The chemical problem at this site on the Maintenance system killer protein was that greasy and charged groups sat side by side. A helix carrying leucine, lysines and aspartates lay near a loop with exposed backbone and a strand surface mixing leucine and valine with arginine. A binder, here an antibody Fv, had to cover the nonpolar parts without stranding the polar ones.

Target sequence: MQRTAYHINEVLKLLDKAKDDGATVNMKAWTQDGQTIDYTGWLVRGGSWRGGFHRLVNPANGEVRTVPDIFIFNFLGKPVYL

Starting Fv: VH: QVQLVQSGAEVKKPGSSVKVSCKASGGPISVYTISWVRQAPGQGLEWMGWINLLSDRTNYAQKFQGRVIITADESSNTAYMELNSLKSEDTAVYYCAKAARTKYTPDSPSPTIYFDIWGQGTMVTVSS VL: DIVLTQTPLSLPVSLGDQASISCRSSQSLQLSKGNTRLHWYLQKPGQSPKLLIYKASNRESGVPDRFSGSGSGTDFTLKISRVEAEDLGVYFCSQGLFNSGVTFGAGTKLELK

Co-folded model of the target and the binder:
């Protein structure tokens, strides 16, 4: 059965696994001002349970971005639902 | 382009320690998994362990557990391998190597690891 | 502990020959459909190993198309369709997972007759 979507809680668990495995993820997220950012081929550095965010790292330059968990709307090419 | 440049050859006495450095360029070491692999003269390749700074994890081959320490320093962009209690059978060329990035897939229990960039090697000779 | 057995250990060839190198694993190296944890390296004399083939059949960037990898499960083959002088050296297969580590085969020396 091919997956058609991810629940956000699944995404968060999978982000933590990708971090531990040193694997890249493909995801997209909104910004606070309503724009979108494409995190294709980014690494996961960590996150905060209480803060509701994860940090992504661009492997090309080491740039770190903090992404609110609820702004993630696409993961591994599939939609994310809350 | 990512490059790995290692420290120079060393001659050591049995019972001493050696620390080989591996300096990365072309990107920050914090986003790499760096492995160490050795090759005794005329012999095959032997994996020693890796470090991953993102997860703050190391993994050592059982043969070297307790004798090898793999570290990295983000400020100098350098990984290190220290091998303690040297014996003559530790005479080898020591390579650092960068693991190729693999895309996360949820249906695989662990990513495969293979090395797309290798350092030039460091000869360590252990003799009286 | 996964053991990789390479045959032959030495492979004398003439330039232009086809060469075939086998790697057999003590356990299946299949991770999922189309995803295999078996890789090939070439070590030319006096040089570091270089990646040739990853995940059994994928050529690394810059590797000539005369190199091909095949196989699944426990039996894997590296083929060179027309050996050139730059292809001489020792070929290693390897397997690995982040969680369990890496092992290498003993190597196959490709050398002139």
């Amino acid at each position: 059965m091919q997956r058609t979507a991810y629940h956000i809680n699944e995404v968060l668990k999978l982000l933590d696994k990708a971090k531990d495995d040193g694997a890249t993820v493909n995801m997209k997220a909104w910004t606070q001002d309503g724009q979108t950012i494409d995190y294709t081929g980014w690494l996961v550095r960590g996150g905060s349970w209480r803060g509701g965010f994860h940090r992504l790292v661009n492997p090309a330059n080491g740039e770190v971005r903090t992404v609110p968990d609820i702004f993630i709307f696409n993961f591994l090419g599939k939609p994310v639902y809350l | 382009q990512v490059q790995l440049v290692q420290s120079g050859a060393e001659v050591k006495k049995p019972g001493s320690s050696v620390k080989v450095s591996c300096k990365a360029s072309g990107g920050p070491i914090s986003v790499y998994t760096i492995s160490w692999v050795r090759q005794a003269p005329g012999q095959g390749l032997e994996w020693m362990g890796w470090i991953n700074l993102l997860s703050d994890r190391t993994n050592y081959a059982q043969k070297f557990q307790g004798r090898v320490i793999i570290t990295a320093d983000e400020s100098s962009n350098t990984a290190y391998m220290e091998l303690n209690s040297l014996k003559s059978e530790d005479t080898a060329v020591y390579y650092c190597a960068k693991a190729a990035r693999t895309k996360y897939t949820p249906d695989s229990p662990s990513p495969t690891i293979y090395f797309d960039i290798w350092g030039q090697g460091t000869m360590v000779t252990v003799s009286s | 502990d996964i053991v990789l057995t390479q045959t032959p250990l030495s492979l004398p060839v003439s330039l232009g020959d086809q060469a075939s190198i086998s790697c057999r694993s003590s356990q299946s190296l299949q991770l999922s459909k189309g995803n295999t944890r078996l890789h090939w390296y070439l070590q030319k004399p006096g040089q570091s190993p270089k990646l040739l083939i990853y995940k059994a059949s994928n050529r690394e960037s810059g590797v000539p198309d005369r190199f091909s990898g095949s196989g699944s499960g426990t039996d894997f083959t590296l083929k060179i369709s027309r050996v050139e002088a730059e292809d001489l050296g020792v070929y290693f297969c390897s397997q690995g997972l982040f969680n369990s580590g890496v092992t290498f085969g003993a190597g196959t020396k490709l050398e002139l007759k």

Nothing here was measured: the structures were predicted, and the binding outcomes were computed from them. Numbering runs sequentially along each chain instead of following an antibody scheme. Binder residues carry a VH or VL label, and unlabelled residues belong to the target.

## Mutant 1: VH V31M + VH R57D

VH Val31 in CDR-H1 rested against Leu43 and Pro59, while VH Arg57 in CDR-H2 hydrogen-bonded to the Asp20 backbone. Computed binding went down, and the starting Fv remained the working design. The model could not place the mutant reliably. A carboxylate near Asp20 may have been repelled, or methionine may have been too long for the valine's spot, but the pair did not separate those possibilities.

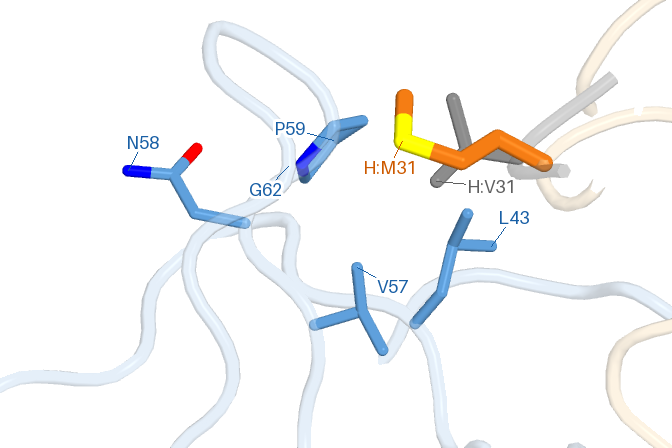
VH V31M near Leu43, Val57 and Pro59, with the old side chain gray, the new one orange and target residues blue. The close-ups each come from a single predicted structure, whose polar contacts are dashed; the discussion ignores those that don't recur across predictions.

## Mutant 2: VH G26S + VH L54S

VH Gly26 in CDR-H1 had no consistent partner, and VH Leu54 in CDR-H2 lay against Leu43 and Arg45. Computed binding held about level, so neither replacement was kept. VH Ser54 hydrogen-bonded to the Val44 backbone, VH Ser26 stayed unengaged, and VH Pro28 picked up contact with Gly62. The new interactions may have roughly paid for the lost leucine packing.

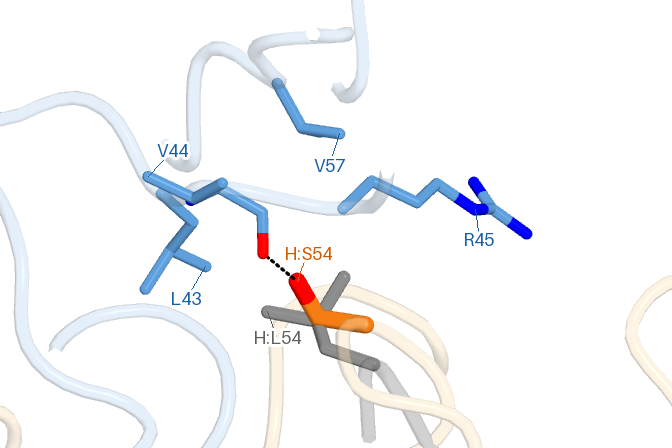
VH L54S beside Leu43, Val44 and Arg45.

## Mutant 3: VH S55A + VH R57K

In CDR-H2, VH Ser55 only grazed Lys19 and Asp20, and VH Arg57 bonded to the Asp20 backbone. By the model, the mutant was about as likely to bind as the working design, which stayed unchanged. Both new side chains leaned on Asp20, apparently an even exchange for the hydrogen bond.

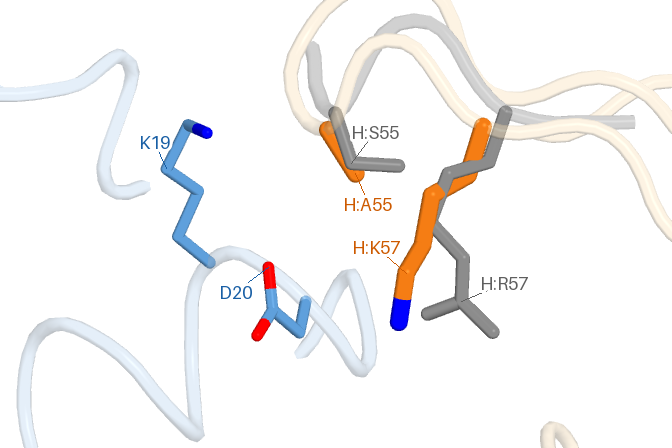
VH S55A + VH R57K beside Lys19 and Asp20.

## Mutant 4: VH T102D + VL N99Y

VH Thr102 in CDR-H3 paired backbone to backbone with Thr24, and VL Asn99 in CDR-L3 brushed Asp21. The model rated this mutant less likely to bind, and it was dropped. No dependable complex emerged. Aspartate could in principle make the same backbone bond, so the cost may have come from burying its charge, or from the bulk of the new tyrosine.

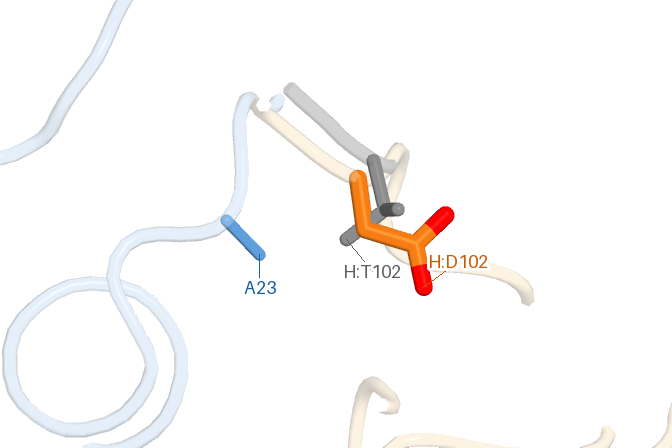
VH T102D next to Ala23.

## Mutant 5: VH R57N + VH Y104E

VH Arg57 held the Asp20 backbone. VH Tyr104 in CDR-H3 spread over Leu14, Lys17, Ala18 and Ala23, and its main chain bonded to that of Thr24. Computed binding went down, with no trustworthy placement, and the pair was discarded. Putting a charge where a ring had covered mostly nonpolar atoms seemed the likelier cause, although shortening VH Arg57 could have contributed.

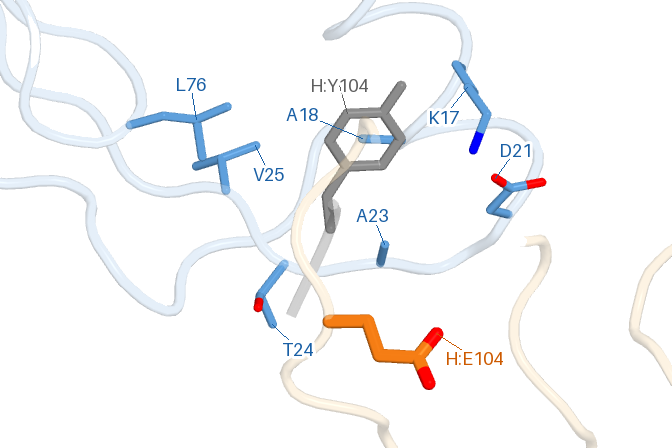
VH Y104E among Lys17, Ala18, Asp21, Ala23 and Thr24.

## Mutant 6: VH L54I

VH Leu54 sat on the strand residues Leu43 and Arg45. Its isomer left computed binding essentially unchanged and was not adopted. VH Ile54 kept Leu43 and traded Arg45 for Val57, which suggested that this patch was not fussy about branching.

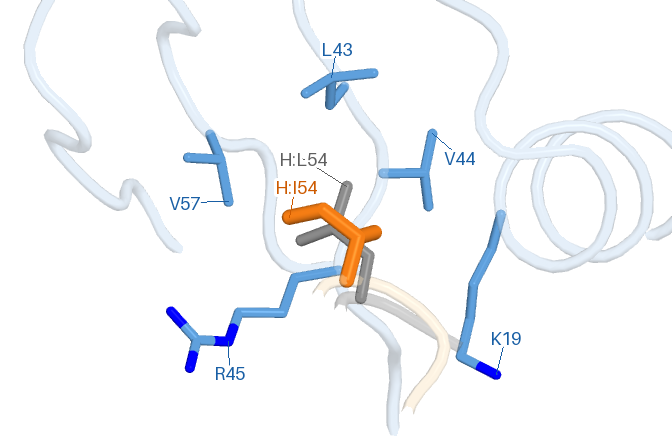
VH L54I with Leu43, Arg45 and Val57.

## Mutant 7: VH Y104D

Here VH Tyr104, which covered Leu14, Lys17, Ala18 and Ala23 and paired with Thr24, was replaced alone. The mutant was less likely to bind, by the model, so tyrosine stayed. Its binding geometry was uncertain, but the loss could be assigned to this position. Aspartate probably covered too little surface and paid heavily for shedding water near the acidic Asp21.

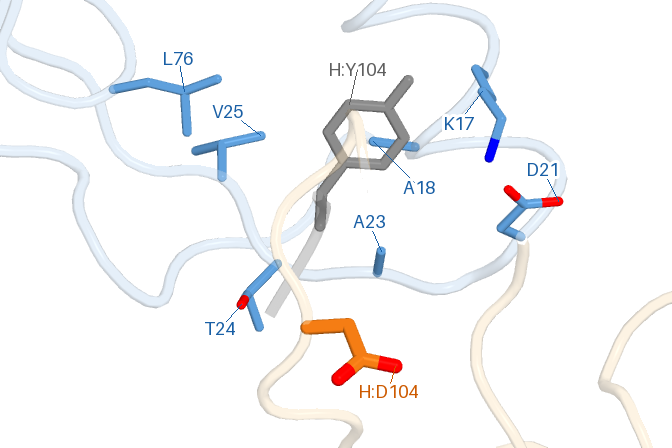
VH Y104D among Lys17, Ala18, Asp21 and Ala23.

## Mutant 8: VH R101K + VH S110R

Within CDR-H3, VH Arg101 lay against Thr24 and Pro59, whereas VH Ser110 made no lasting contact. Computed binding went down and both replacements were set aside. With no reliable structure, the cause stayed open. Lysine kept the charge at VH position 101, so the bulky extra cation at VH position 110 was the more drastic change and may have disturbed the loop.

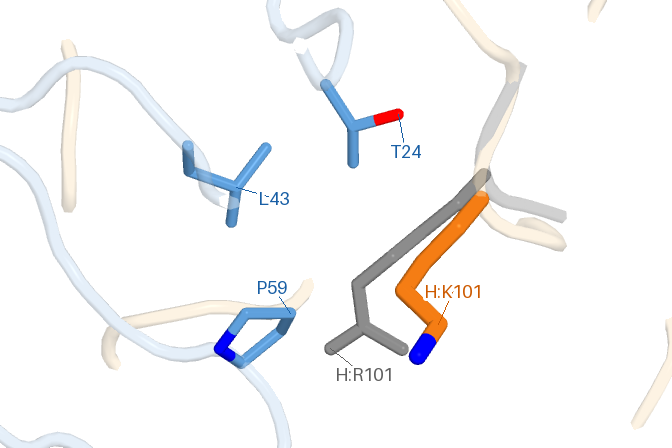
VH R101K near Thr24, Leu43 and Pro59.

## Mutant 9: VH P28I

VH Pro28 in CDR-H1 only skimmed the target loop at Pro59, Asn61 and Gly62. Computed binding went up, and this mutant became the working design. VH Ile28 settled against Asn61, and the VH Thr102 backbone gained another hydrogen bond to Thr24. Isoleucine probably reached a surface that the compact proline ring could not, though freeing the backbone may also have helped.

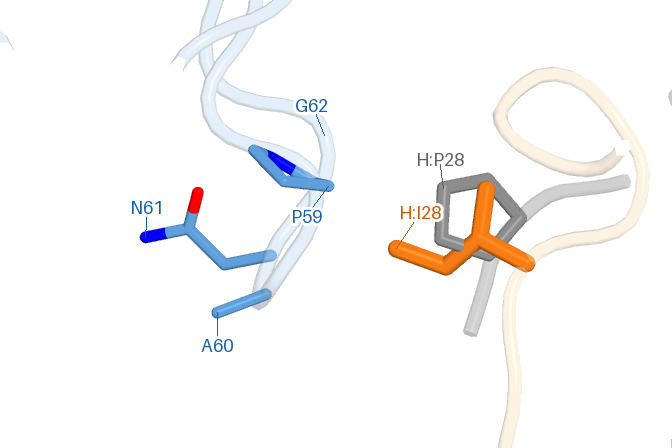
VH P28I beside Pro59, Asn61 and Gly62.

## Mutant 10: VH I28F

The new VH Ile28 rested on Asn61. With phenylalanine there, the Fv was less likely to bind, by the model, and isoleucine was retained. The ring touched Asn61 and Gly62. Elsewhere VH Val31 gained Val57 and VH Tyr104 gained Leu76, while VH Pro106 lost Leu14. These contacts did not readily explain the decline, but they showed that touching more residues was no guarantee of improvement.

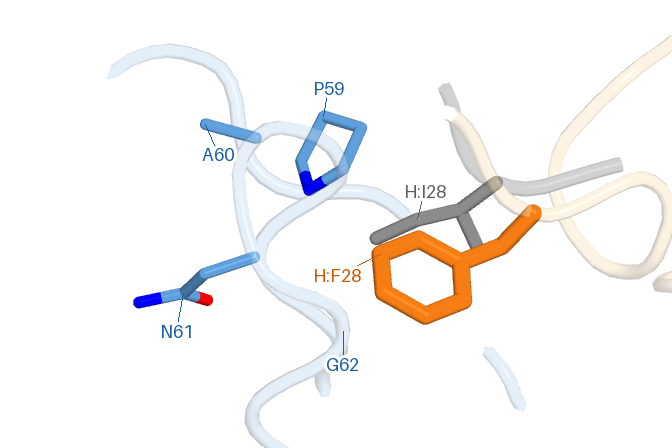
VH I28F beside Asn61 and Gly62.

## Mutant 11: VH P106G + VH S110H

VH Pro106 in CDR-H3 nestled against Leu14 and Leu76, and VH Ser110 had no regular partner. Computed binding went down, so the working design stood. VH Gly106 scarcely reached Leu76, VH His110 found no steady contact, and VH Pro109 lost its backbone bond to Lys17. VH Arg57 swapped its backbone bond for packing and a salt bridge with Asp20, and framework VH Glu74 bridged to Arg45. Losing proline's nonpolar surface and stiffness plausibly outweighed those ion pairs, although the histidine was not tested separately.

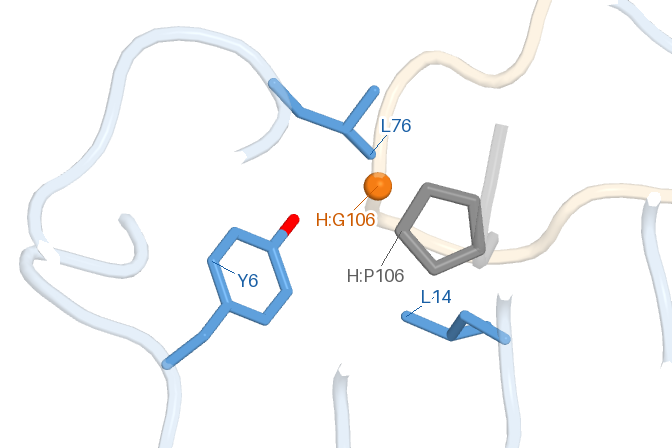
VH P106G near Tyr6, Leu14 and Leu76.

## Mutant 12: VH R101K + VH P111Q

VH Arg101 contacted Thr24 and Pro59, and VH Pro111, further along CDR-H3, sat on Asp21. Computed binding hardly moved, and the pair was not carried forward. VH Lys101 kept both partners and VH Gln111 touched Asp21 and Ala23, but the bond from VH Pro109 to Lys17 disappeared. Lysine thus looked tolerable, which cast suspicion on VH S110R in mutant 8, albeit in a different background.

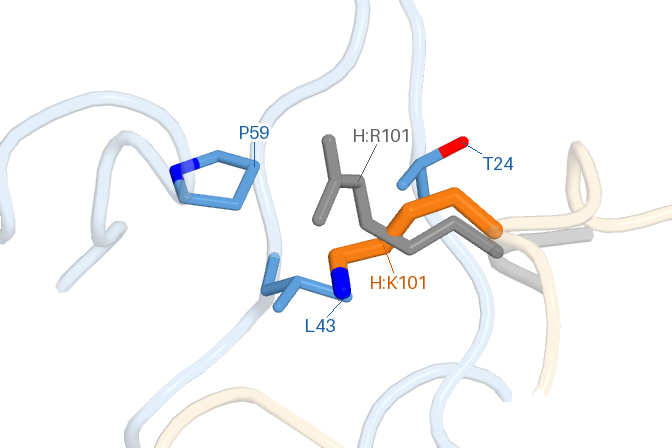
VH R101K with Thr24 and Pro59.

## Mutant 13: VH T102G + VH Y104W

Both original residues hydrogen-bonded to Thr24 through their backbones, and VH Tyr104 also covered Leu14, Lys17, Ala18 and Ala23. By the model, binding became less likely, and the mutant was rejected. It had no convincing docked arrangement. Glycine may have loosened the paired segment, or tryptophan may have been too large for the tyrosine's seat.

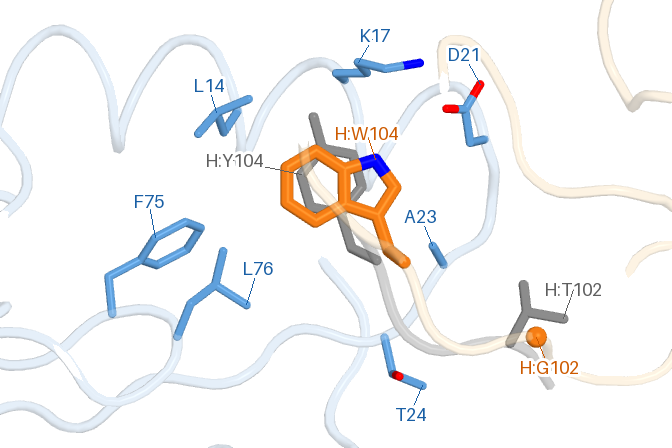
VH T102G + VH Y104W near Leu14, Lys17, Ala23 and Thr24.

## Mutant 14: VH K103T + VL F98Y

VH Lys103 in CDR-H3 made glancing contact with Ala23, Thr24 and Asn26, and VL Phe98 in CDR-L3 lay against Asp21. This mutant was more likely to bind, by the model, and both replacements entered the working design. VH Thr103 still only brushed the same residues, VL Tyr98 extended to Gly22 while keeping Asp21, and VH Leu54 gained Val57. Threonine's preference for an extended backbone might have steadied the pairing with Thr24, and tyrosine might have suited the polar rim, but neither could be credited alone.

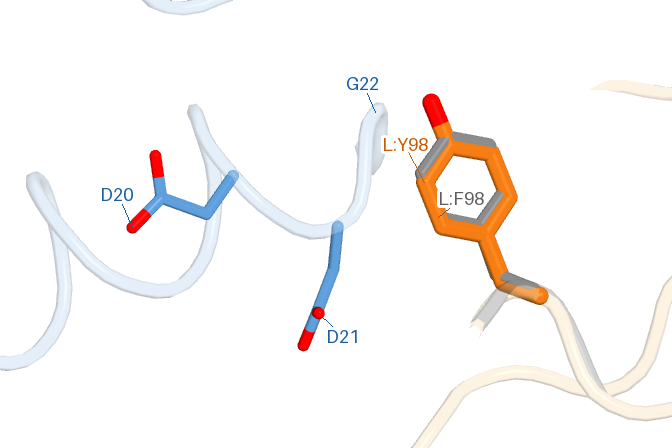
VL F98Y beside Asp20, Asp21 and Gly22.

## Mutant 15: VH D107E + VH P109L

In CDR-H3, VH Asp107 had no stable contact, and VH Pro109 bonded to Lys17 through its backbone. Computed binding went up, and the pair was carried forward. VH Leu109 kept that bond and added packing against Leu14, while VH Glu107 remained unengaged. VH Tyr104 left Leu14 and gained hydrogen bonds to the Lys17 side chain and the backbones of Lys17 and Ala18. VH Leu54 lost Val57, and VH Thr102 lost its extra bond to Thr24. One reading was that leucine took over Leu14 as the tyrosine shifted toward polar partners, though an indirect effect of glutamate remained possible.

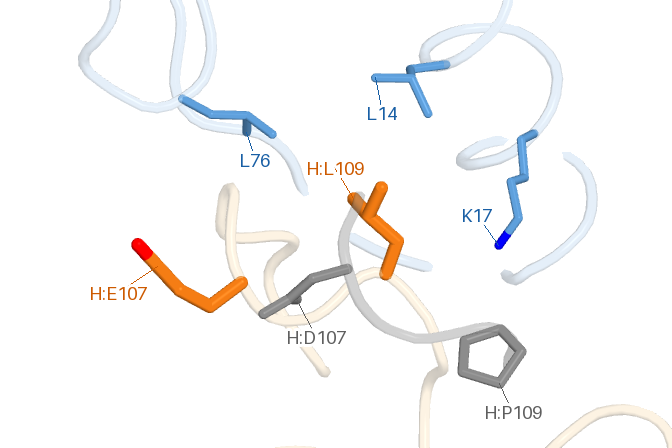
VH D107E + VH P109L near Leu14, Lys17 and Leu76, with the old binder overlaid on the new pose.

## Mutant 16: VH R57K + VH S108N

VH Arg57 still bonded to the Asp20 backbone, and VH Ser108 in CDR-H3 lacked a steady partner. The model found this mutant more likely to bind, making it the working design. VH Lys57 lay against Asp20 and formed a salt bridge with it, while VH Asn108 stayed free. VH Asn52 gained bonds to the Lys19 and Asp20 backbones, and the intermittent bridge from VH Glu74 to Arg45 returned. The smaller lysine may have let CDR-H2 seat more closely. It had brought neither a bridge nor a gain in mutant 3, so any benefit seemed to depend on the surrounding sequence.

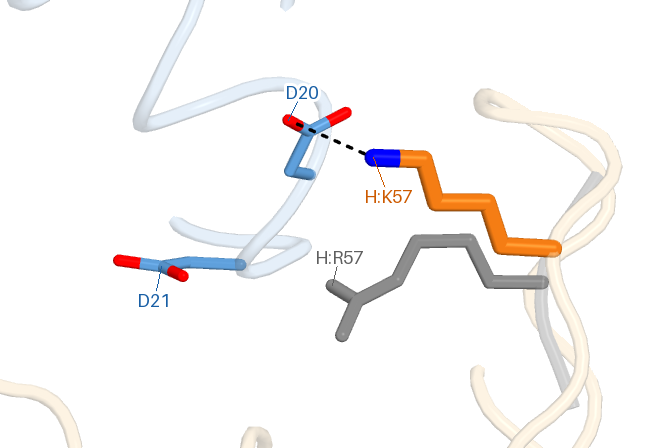
VH R57K beside Asp20 and Asp21.

## Mutant 17: VH S110Q

By now VH Ser110 lightly touched Lys17. Computed binding stayed about the same, and serine was kept. VH Gln110 made no persistent contact, suggesting that this side chain had little to reach.

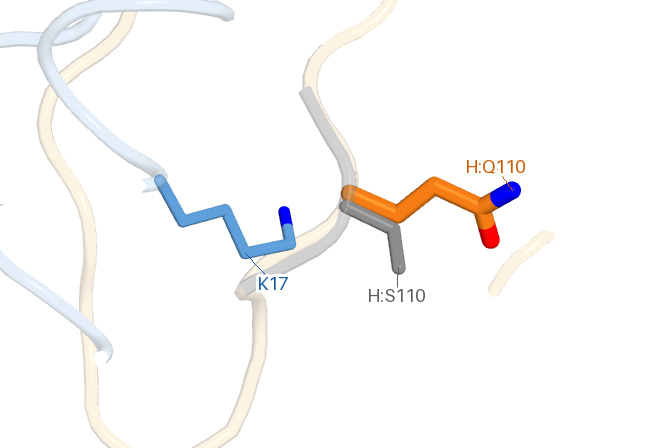
VH S110Q near Lys17.

The best design overall was mutant 16, carrying VH P28I + VH R57K + VH K103T + VH D107E + VH S108N + VH P109L + VL F98Y. By the model, it was far more likely to bind than the starting Fv, and its interface was predicted with confidence.

Final Fv: VH: QVQLVQSGAEVKKPGSSVKVSCKASGGIISVYTISWVRQAPGQGLEWMGWINLLSDKTNYAQKFQGRVIITADESSNTAYMELNSLKSEDTAVYYCAKAARTTYTPENLSPTIYFDIWGQGTMVTVSS VL: DIVLTQTPLSLPVSLGDQASISCRSSQSLQLSKGNTRLHWYLQKPGQSPKLLIYKASNRESGVPDRFSGSGSGTDFTLKISRVEAEDLGVYFCSQGLYNSGVTFGAGTKLELK

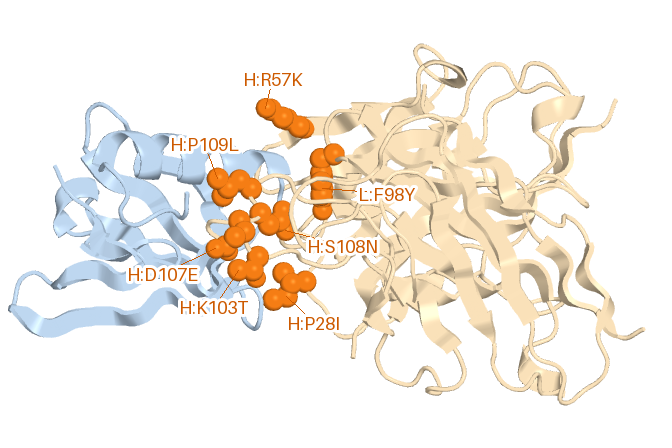
The whole final complex, with the target pale blue, the binder pale orange and side chains that differ from the start as orange spheres.

The predictions favored an interface built around CDR-H3. VH Thr102 and VH Tyr104 paired with the Thr24 backbone, supported by VH Arg101 on Thr24 and Pro59 and, in the final structure, a hydrogen bond from VH Thr103 to Thr24. VH position 104 called for tyrosine, which covered Lys17, Ala18, Ala23 and Leu76 while hydrogen-bonding to the helix. Nonpolar VH Pro106 and VH Leu109 covered Leu76 and Leu14, respectively.

Around that core, the predictions favored aliphatic side chains at VH positions 28, 31 and 54, facing Asn61, Pro59 and Leu43, with VH position 54 fairly permissive. At the polar edges they favored VH Lys57 opposite Asp20, VH Asn52 on the adjacent backbone, VH Glu74 opposite Arg45 and VL Tyr98 against Asp21. The clearest things to avoid were an acid at VH position 104 and phenylalanine at VH position 28. Glycine at VH positions 102 or 106, aspartate at VH positions 57 or 102, and the bulkier VH Met31, VH Trp104, VH Arg110 and VL Tyr99 were also disfavored, but only on the evidence of paired replacements.